Researcher: The target is an ATPase involved in DNA repair: MKRLALALILASSSTTVLADQTLCLEKKYDSYVDASLNWYEDLVGITTQLNPELTDVGQWFLKGRTNHFKLNREAVHYYLSNDPSKVATEQPVEAWLKLEQKEIKVLASRSDKLGQLAKRTFEDRQSKPHNQNYELRTAFAELLSHPKKIDSALNKYNQSVTKLEEQRCN

The starting nanobody, numbered sequentially like the target, is: EVQLLESGGGEVQPGGSLRLSCAASGFLFSHYSMHWYRQAPGKQREWVSTITMDGETIYAESVKGRFTISRDNAKNTLYLQMSSLRAEDTAVYYCARGDWDIGFRMVWGQGTLVTVKP

The two are predicted to dock like this:
Amino acid sequence: MKRLALALILASSSTTVLADQTLCLEKKYDSYVDASLNWYEDLVGITTQLNPELTDVGQWFLKGRTNHFKLNREAVHYYLSNDPSKVATEQPVEAWLKLEQKEIKVLASRSDKLGQLAKRTFEDRQSKPHNQNYELRTAFAELLSHPKKIDSALNKYNQSVTKLEEQRCN
Amino acid sequence: EVQLLESGGGEVQPGGSLRLSCAASGFLFSHYSMHWYRQAPGKQREWVSTITMDGETIYAESVKGRFTISRDNAKNTLYLQMSSLRAEDTAVYYCARGDWDIGFRMVWGQGTLVTVKP
Repeated sequence: MKRLALALILASSSTTVLADQTLCLEKKYDSYVDASLNWYEDLVGITTQLNPELTDVGQWFLKGRTNHFKLNREAVHYYLSNDPSKVATEQPVEAWLKLEQKEIKVLASRSDKLGQLAKRTFEDRQSKPHNQNYELRTAFAELLSHPKKIDSALNKYNQSVTKLEEQRCN
Repeated sequence: EVQLLESGGGEVQPGGSLRLSCAASGFLFSHYSMHWYRQAPGKQREWVSTITMDGETIYAESVKGRFTISRDNAKNTLYLQMSSLRAEDTAVYYCARGDWDIGFRMVWGQGTLVTVKP
């Protein structure tokens, strides 16, 4: 009776600690994804306000970034529970996961949400860029070279990422 | 700590070639897009080229066809092969780390001077 009760307490405590750590890591990455998508919305918004002819390619770019981050978020959640070695949690959050095209193809064989997101990203990486992609990238680079027009958005992003990196999930 | 150390700058005549290197340490090099920027005397820093973590390359119009960006992830090294150099290419060239598409949250190297003599 005492041995069984002690084993149940230890097993319960160990399960709760691992679940708490995984949830903490998932929330940290989710915050990074949210901060990143808000930044890309601001970057595209400011760039296309200054260059209205780039609105279509701006929306194409933002859709591609959105698909990328949705896949990475779902993949991080999956791997933290199923293969933690795939997520470099000791690195800065932006370096936690790099999905190669071969890995995305394997994930795309799944029938769940992760599989659907992986199929979308696999197809995106196989497709030709928008014909104005170079013009858009040049406009981004020009804006970022003279950051006063984008300082508020950049500071908001940097503060968000700095705050989430201060959180430890030990 | 993150470190980026450029080398390979120098003096060259118009039409000449130089190869710049950037040794990176203190981070997972293969997980980041890498960039070259340059700053000529009295001018603002300008973007030159980007190579994504997947190896896609993008060039400023002023250097397209003359410069080639590349990376060696095993050596944590970024390269810029410059050819057909012109006087307007004279600048301090900076290696920079950013996200794989564009260069926000930049970490900069110290720079290496390229001088194209008239």

Modeller: All structures and binding effects here are computed predictions, not experimental measurements.

Researcher: The first round is G103E, in the binder's CDR3. My colleague thinks it weakens binding. Do you agree?

Modeller: Yes, predicted binding is weaker. Gly103 lies just against target Leu144, and with glutamate no reliable pose emerges. A charged side chain may be unwelcome beside that leucine. The starting design remains the reference.

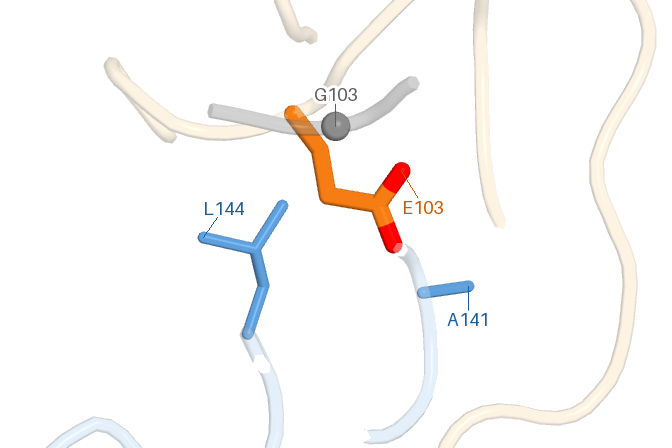
G103E near target Ala141 and Leu144, with the old residue gray, the new one orange and the target blue. Each close-up shows one of several predicted models, with close polar atoms joined by dashes; the description keeps to bonds found in a majority of the models.

Researcher: What happens with Y32K, in CDR1?

Modeller: Modelled binding gets weaker. The binder's Tyr32 hydrogen-bonds to target Glu94 and rests against it and Ala95. The lysine variant cannot be placed confidently, which suggests that a complementary charge is no substitute for tyrosine's fit.

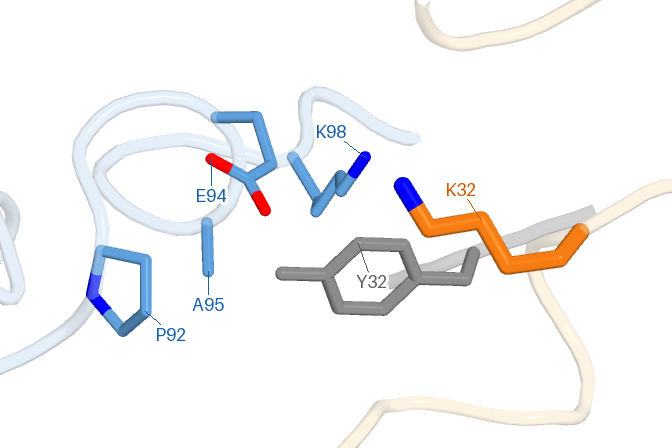
Y32K with target Pro92, Glu94, Ala95 and Lys98.

Researcher: Does T52D/E56D, in CDR2, gain or lose affinity?

Modeller: It gains predicted affinity and becomes the reference. Neither old residue holds a steady contact. Now Asp52 forms a salt bridge with target Arg137, Asp56 grazes that arginine, and framework Tyr37 meets target Ser145. The bridge is a plausible cause, but this round cannot separate the two edits.

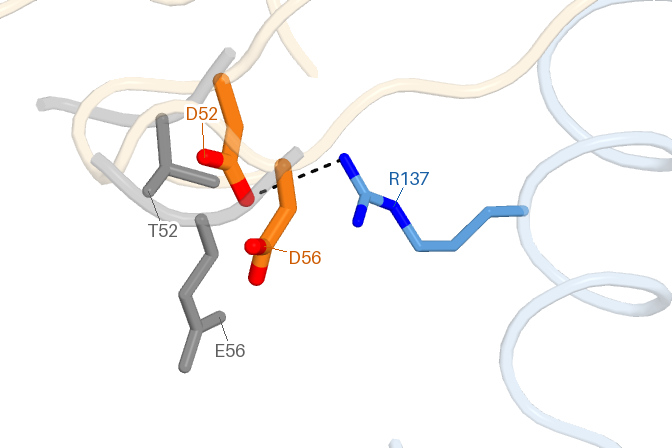
T52D/E56D with target Arg137.

Researcher: Does H31W, in CDR1, compromise binding?

Modeller: Yes, severely, in the prediction. Tryptophan touches target Ala95 and Lys98 but loses histidine's hydrogen bond to the Ala95 backbone. The binder shifts, giving up Leu28's contact with target Gln91 and the hydrogen bonds from Ser30 and Tyr32 to target Lys98 and Glu94. The larger ring probably unseats the loop.

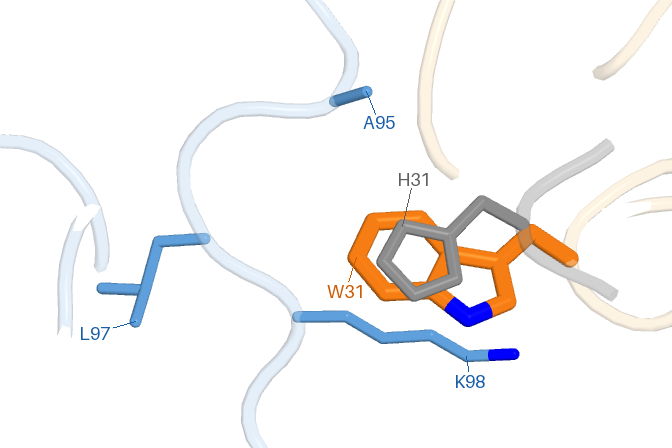
H31W with target Ala95, Leu97 and Lys98.

Researcher: If M53D, in CDR2, were the only difference from the reference, would binding stay the same?

Modeller: No, it is predicted to increase greatly, and this becomes the reference. Methionine simply leans against target Lys98. Asp53 keeps that contact and adds a salt bridge and a backbone hydrogen bond, so pairing the charges likely helps. The binder's Ile102 also reaches target Leu144, while Tyr37 leaves target Ser145.

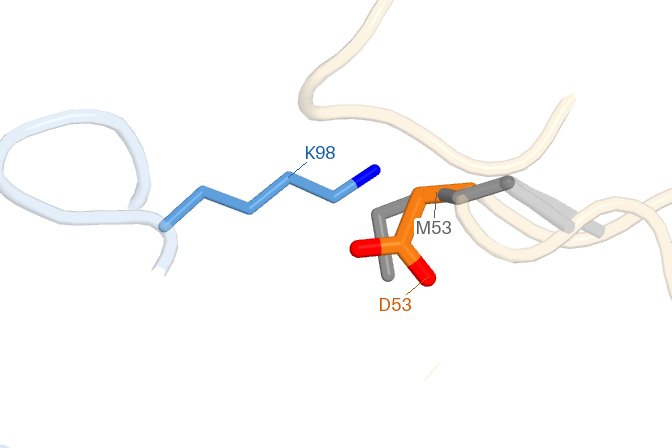
M53D with target Lys98.

Researcher: My colleague expects Y32W, in CDR1, to bind more poorly than the reference. Is that so?

Modeller: Yes, computed binding is far poorer. Tryptophan still touches target Glu94, but loses tyrosine's hydrogen bond to it and the contact with Ala95. The binder's His31, Asp53 and Ile102 lose interactions too. Since lysine also fares worse, this site seems to need tyrosine's ring and hydroxyl together.

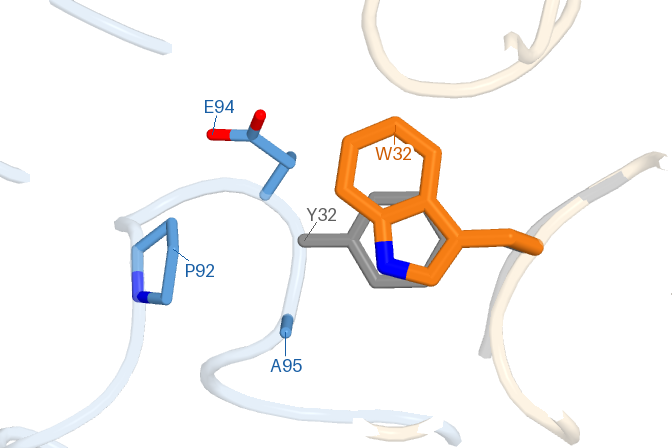
Y32W with target Pro92, Glu94 and Ala95.

Researcher: What happens if we go with I102Y/R105G, in CDR3?

Modeller: Predicted binding gets much weaker. In the reference, Ile102 nestles against target Phe140 and Leu144, and Arg105 lies along target Asn158 and Val161. Tyr102 instead meets target Glu94 and Tyr157, while Gly105 only skims target Leu154. The pose moves, and new hydrogen bonds from the binder's Tyr37 and Trp100 apparently cannot offset the losses, which extend to CDR1. Neither edit can be blamed alone.

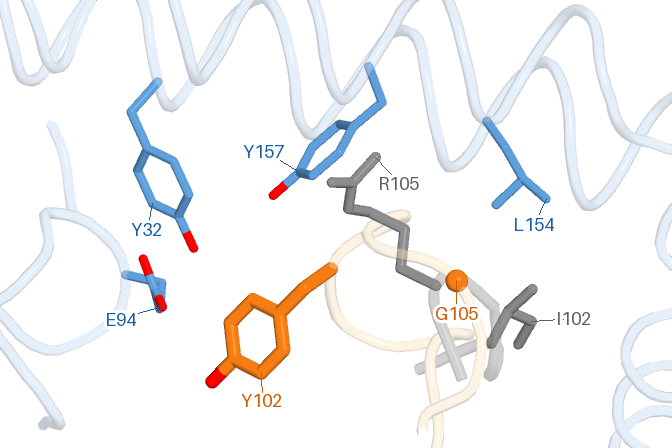
I102Y/R105G, with the old binder laid onto the new pose, near target Tyr32, Glu94, Leu154 and Tyr157.

Researcher: Explain whether S30A, in CDR1, gains or loses affinity.

Modeller: It loses predicted affinity. Ser30's backbone hydrogen bond to target Lys98 fades to a faint touch, and the binder's Ile102 leaves target Leu144. Alanine has the same backbone, so the effect may be indirect, through loop shape.

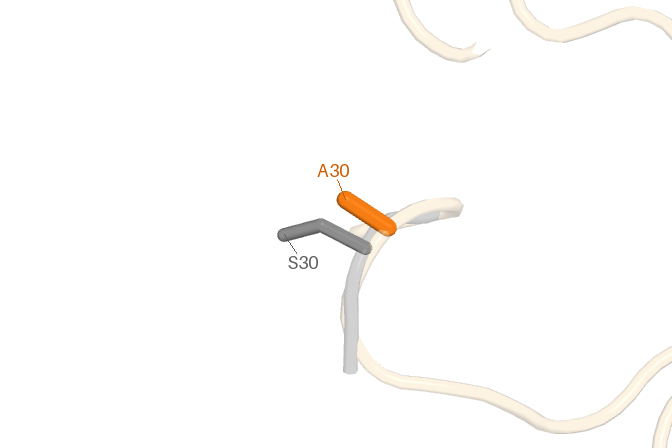
S30A, with no target residue close enough to be drawn.

Researcher: Does R105S, in CDR3, compromise binding?

Modeller: Yes, modelled binding suffers heavily. Arginine contacts target Asn158 and Val161, whereas the serine variant has no dependable pose. Serine is probably too short to cover that helical surface.

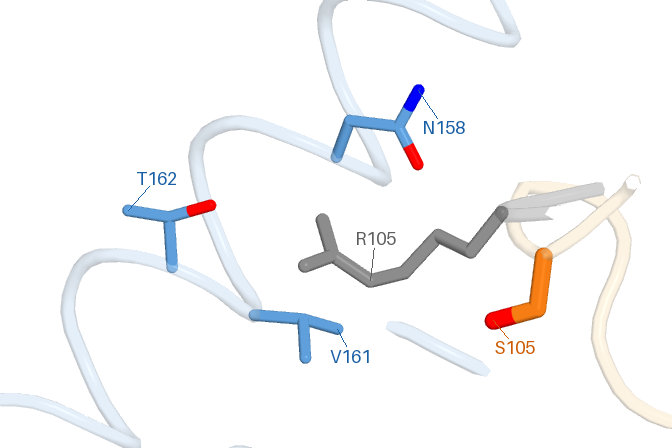
R105S with target Asn158, Val161 and Thr162.

Researcher: With only D56N changed, in CDR2, would binding remain the same?

Modeller: No, it is expected to decrease. Asp56 brushes target Arg137, while asparagine makes no lasting contact. The two are similar in size, so the negative charge probably helps even without a salt bridge.

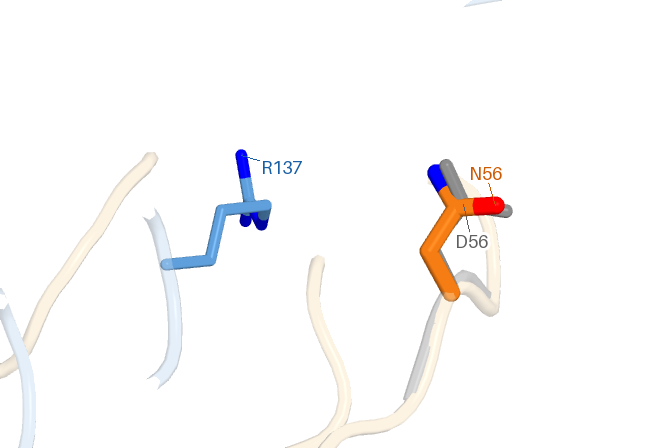
D56N with target Arg137.

Researcher: Is my colleague right that Y59I, in CDR2, binds more poorly?

Modeller: Yes, far more poorly, by prediction. Both residues make a backbone hydrogen bond to target Tyr134. In the framework, Lys64 loses its contact with that tyrosine and Tyr37 regains target Ser145. These modest changes do not really explain so large a drop.

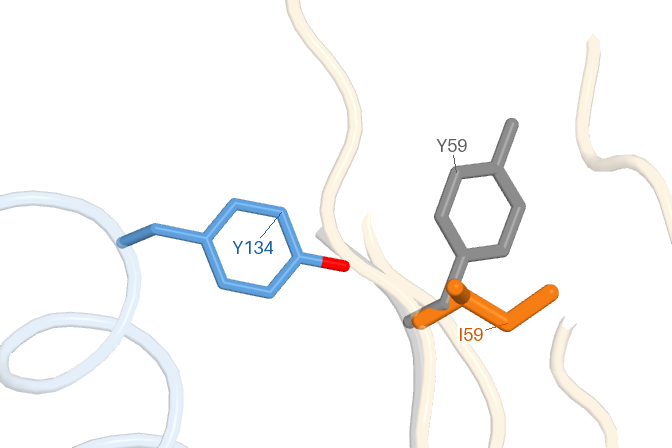
Y59I with target Tyr134.

Researcher: What does I102L/R105G, in CDR3, do to binding?

Modeller: Computed binding falls sharply. Ile102's contacts with target Phe140 and Leu144, and Arg105's with target Asn158 and Val161, give way to an uncertain pose. Given R105S, losing arginine could be enough, so leucine's own effect is unknown.

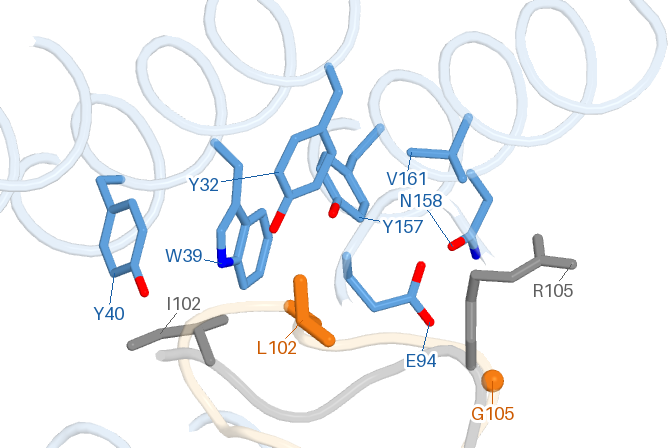
I102L/R105G with target residues including Trp39, Tyr40, Tyr157, Asn158 and Val161.

Researcher: Does D54Q/R105S, spanning CDR2 and CDR3, gain or lose affinity?

Modeller: It loses a great deal of predicted affinity. Asp54's light touch on target Lys98 disappears, and Ser105 scarcely reaches target Asn158. The binder shifts, bringing Tyr37 to target Ala141 and Ser145 but costing His31, Tyr32 and Asp53 contacts. R105S alone already fares far worse, so this says little about D54Q.

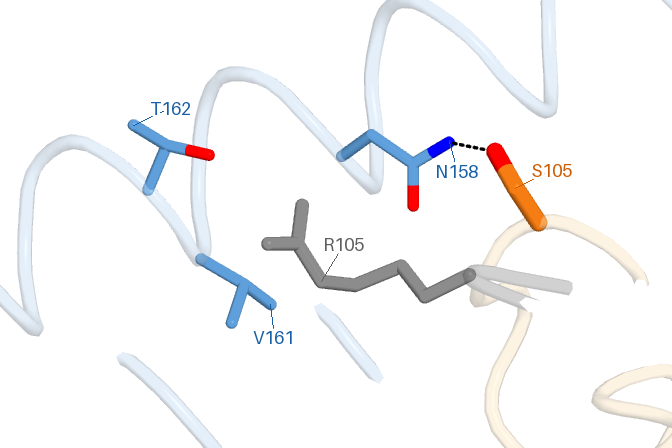
R105S in this variant, with target Asn158, Val161 and Thr162.

Researcher: Does W100G, in CDR3, compromise binding relative to the reference?

Modeller: No, it is a predicted improvement and becomes the reference. Trp100 has no stable partner on the target, and glycine only just reaches target Tyr40. Its neighbours gain more: Asp101 hydrogen-bonds to target Tyr40, and Asp99 meets target Glu94. Less bulk or more backbone freedom may let the loop settle.

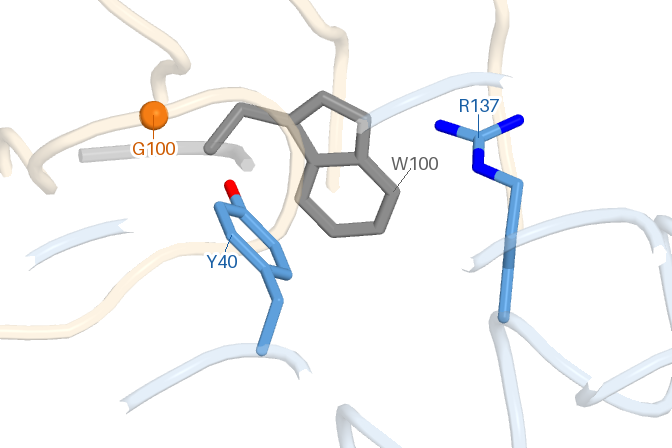
W100G with target Tyr40 and Arg137.

Researcher: Would binding stay the same with H31M/G103Y, in CDR1 and CDR3?

Modeller: No, it is predicted to decrease steeply. Methionine keeps histidine's contacts with target Ala95 and Lys98 but lacks its hydrogen bond. Where Gly103 grazes target Leu144, tyrosine presses against it and Phe140 and hydrogen-bonds to target Arg137. The binder's Ile102 trades target Leu43 for Tyr40, while its Tyr32 and Ile58 lose contacts. Either edit could be responsible.

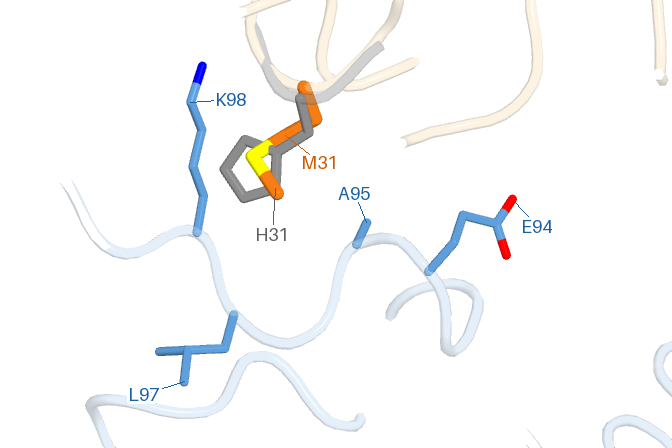
H31M with target Glu94, Ala95, Leu97 and Lys98.

Researcher: Which design is best overall?

Modeller: The one carrying T52D/M53D/E56D/W100G, which has a confidently modelled interface and far better predicted binding than the start: EVQLLESGGGEVQPGGSLRLSCAASGFLFSHYSMHWYRQAPGKQREWVSTIDDDGDTIYAESVKGRFTISRDNAKNTLYLQMSSLRAEDTAVYYCARGDGDIGFRMVWGQGTLVTVKP

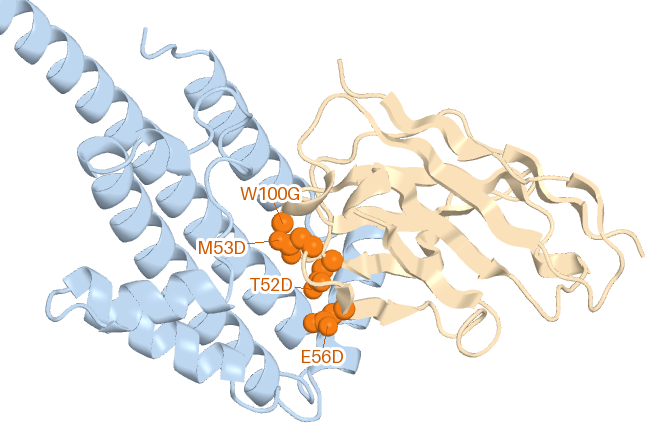
The final complex, target pale blue and binder pale orange, with side chains that differ from the start as orange spheres.

Researcher: What does this target want from a binder?

Modeller: The predictions favor short, acidic side chains in CDR2 facing the target's positive charges: Asp52 and Asp56 toward Arg137, and Asp53 and Asp54 toward Lys98. In CDR1, they favor Ser30, along with His31 and Tyr32, which combine close packing with hydrogen bonds to the target loop at Ala95 and Glu94.

Against the target's helices, they favor a CDR3 with glycine at 100 and 103, and larger side chains covering mostly hydrophobic surface. Ile102 meets target Leu43, Phe140 and Leu144; Phe104 meets target Trp39, Tyr40 and Tyr157; and the long Arg105 spans target Tyr157, Asn158 and Val161. The binder's Trp47, Ile58, Tyr59 and Lys64 line the target helix from Tyr134 to Glu142. Phe104, Trp47, Ile58 and Lys64 are never edited, so their importance is inferred from contacts alone.

The predictions argue against shortening Arg105, placing glutamate at 103, neutralizing Asp56, replacing Tyr59 with isoleucine, or giving up CDR1's hydrogen bonds for bulk or charge.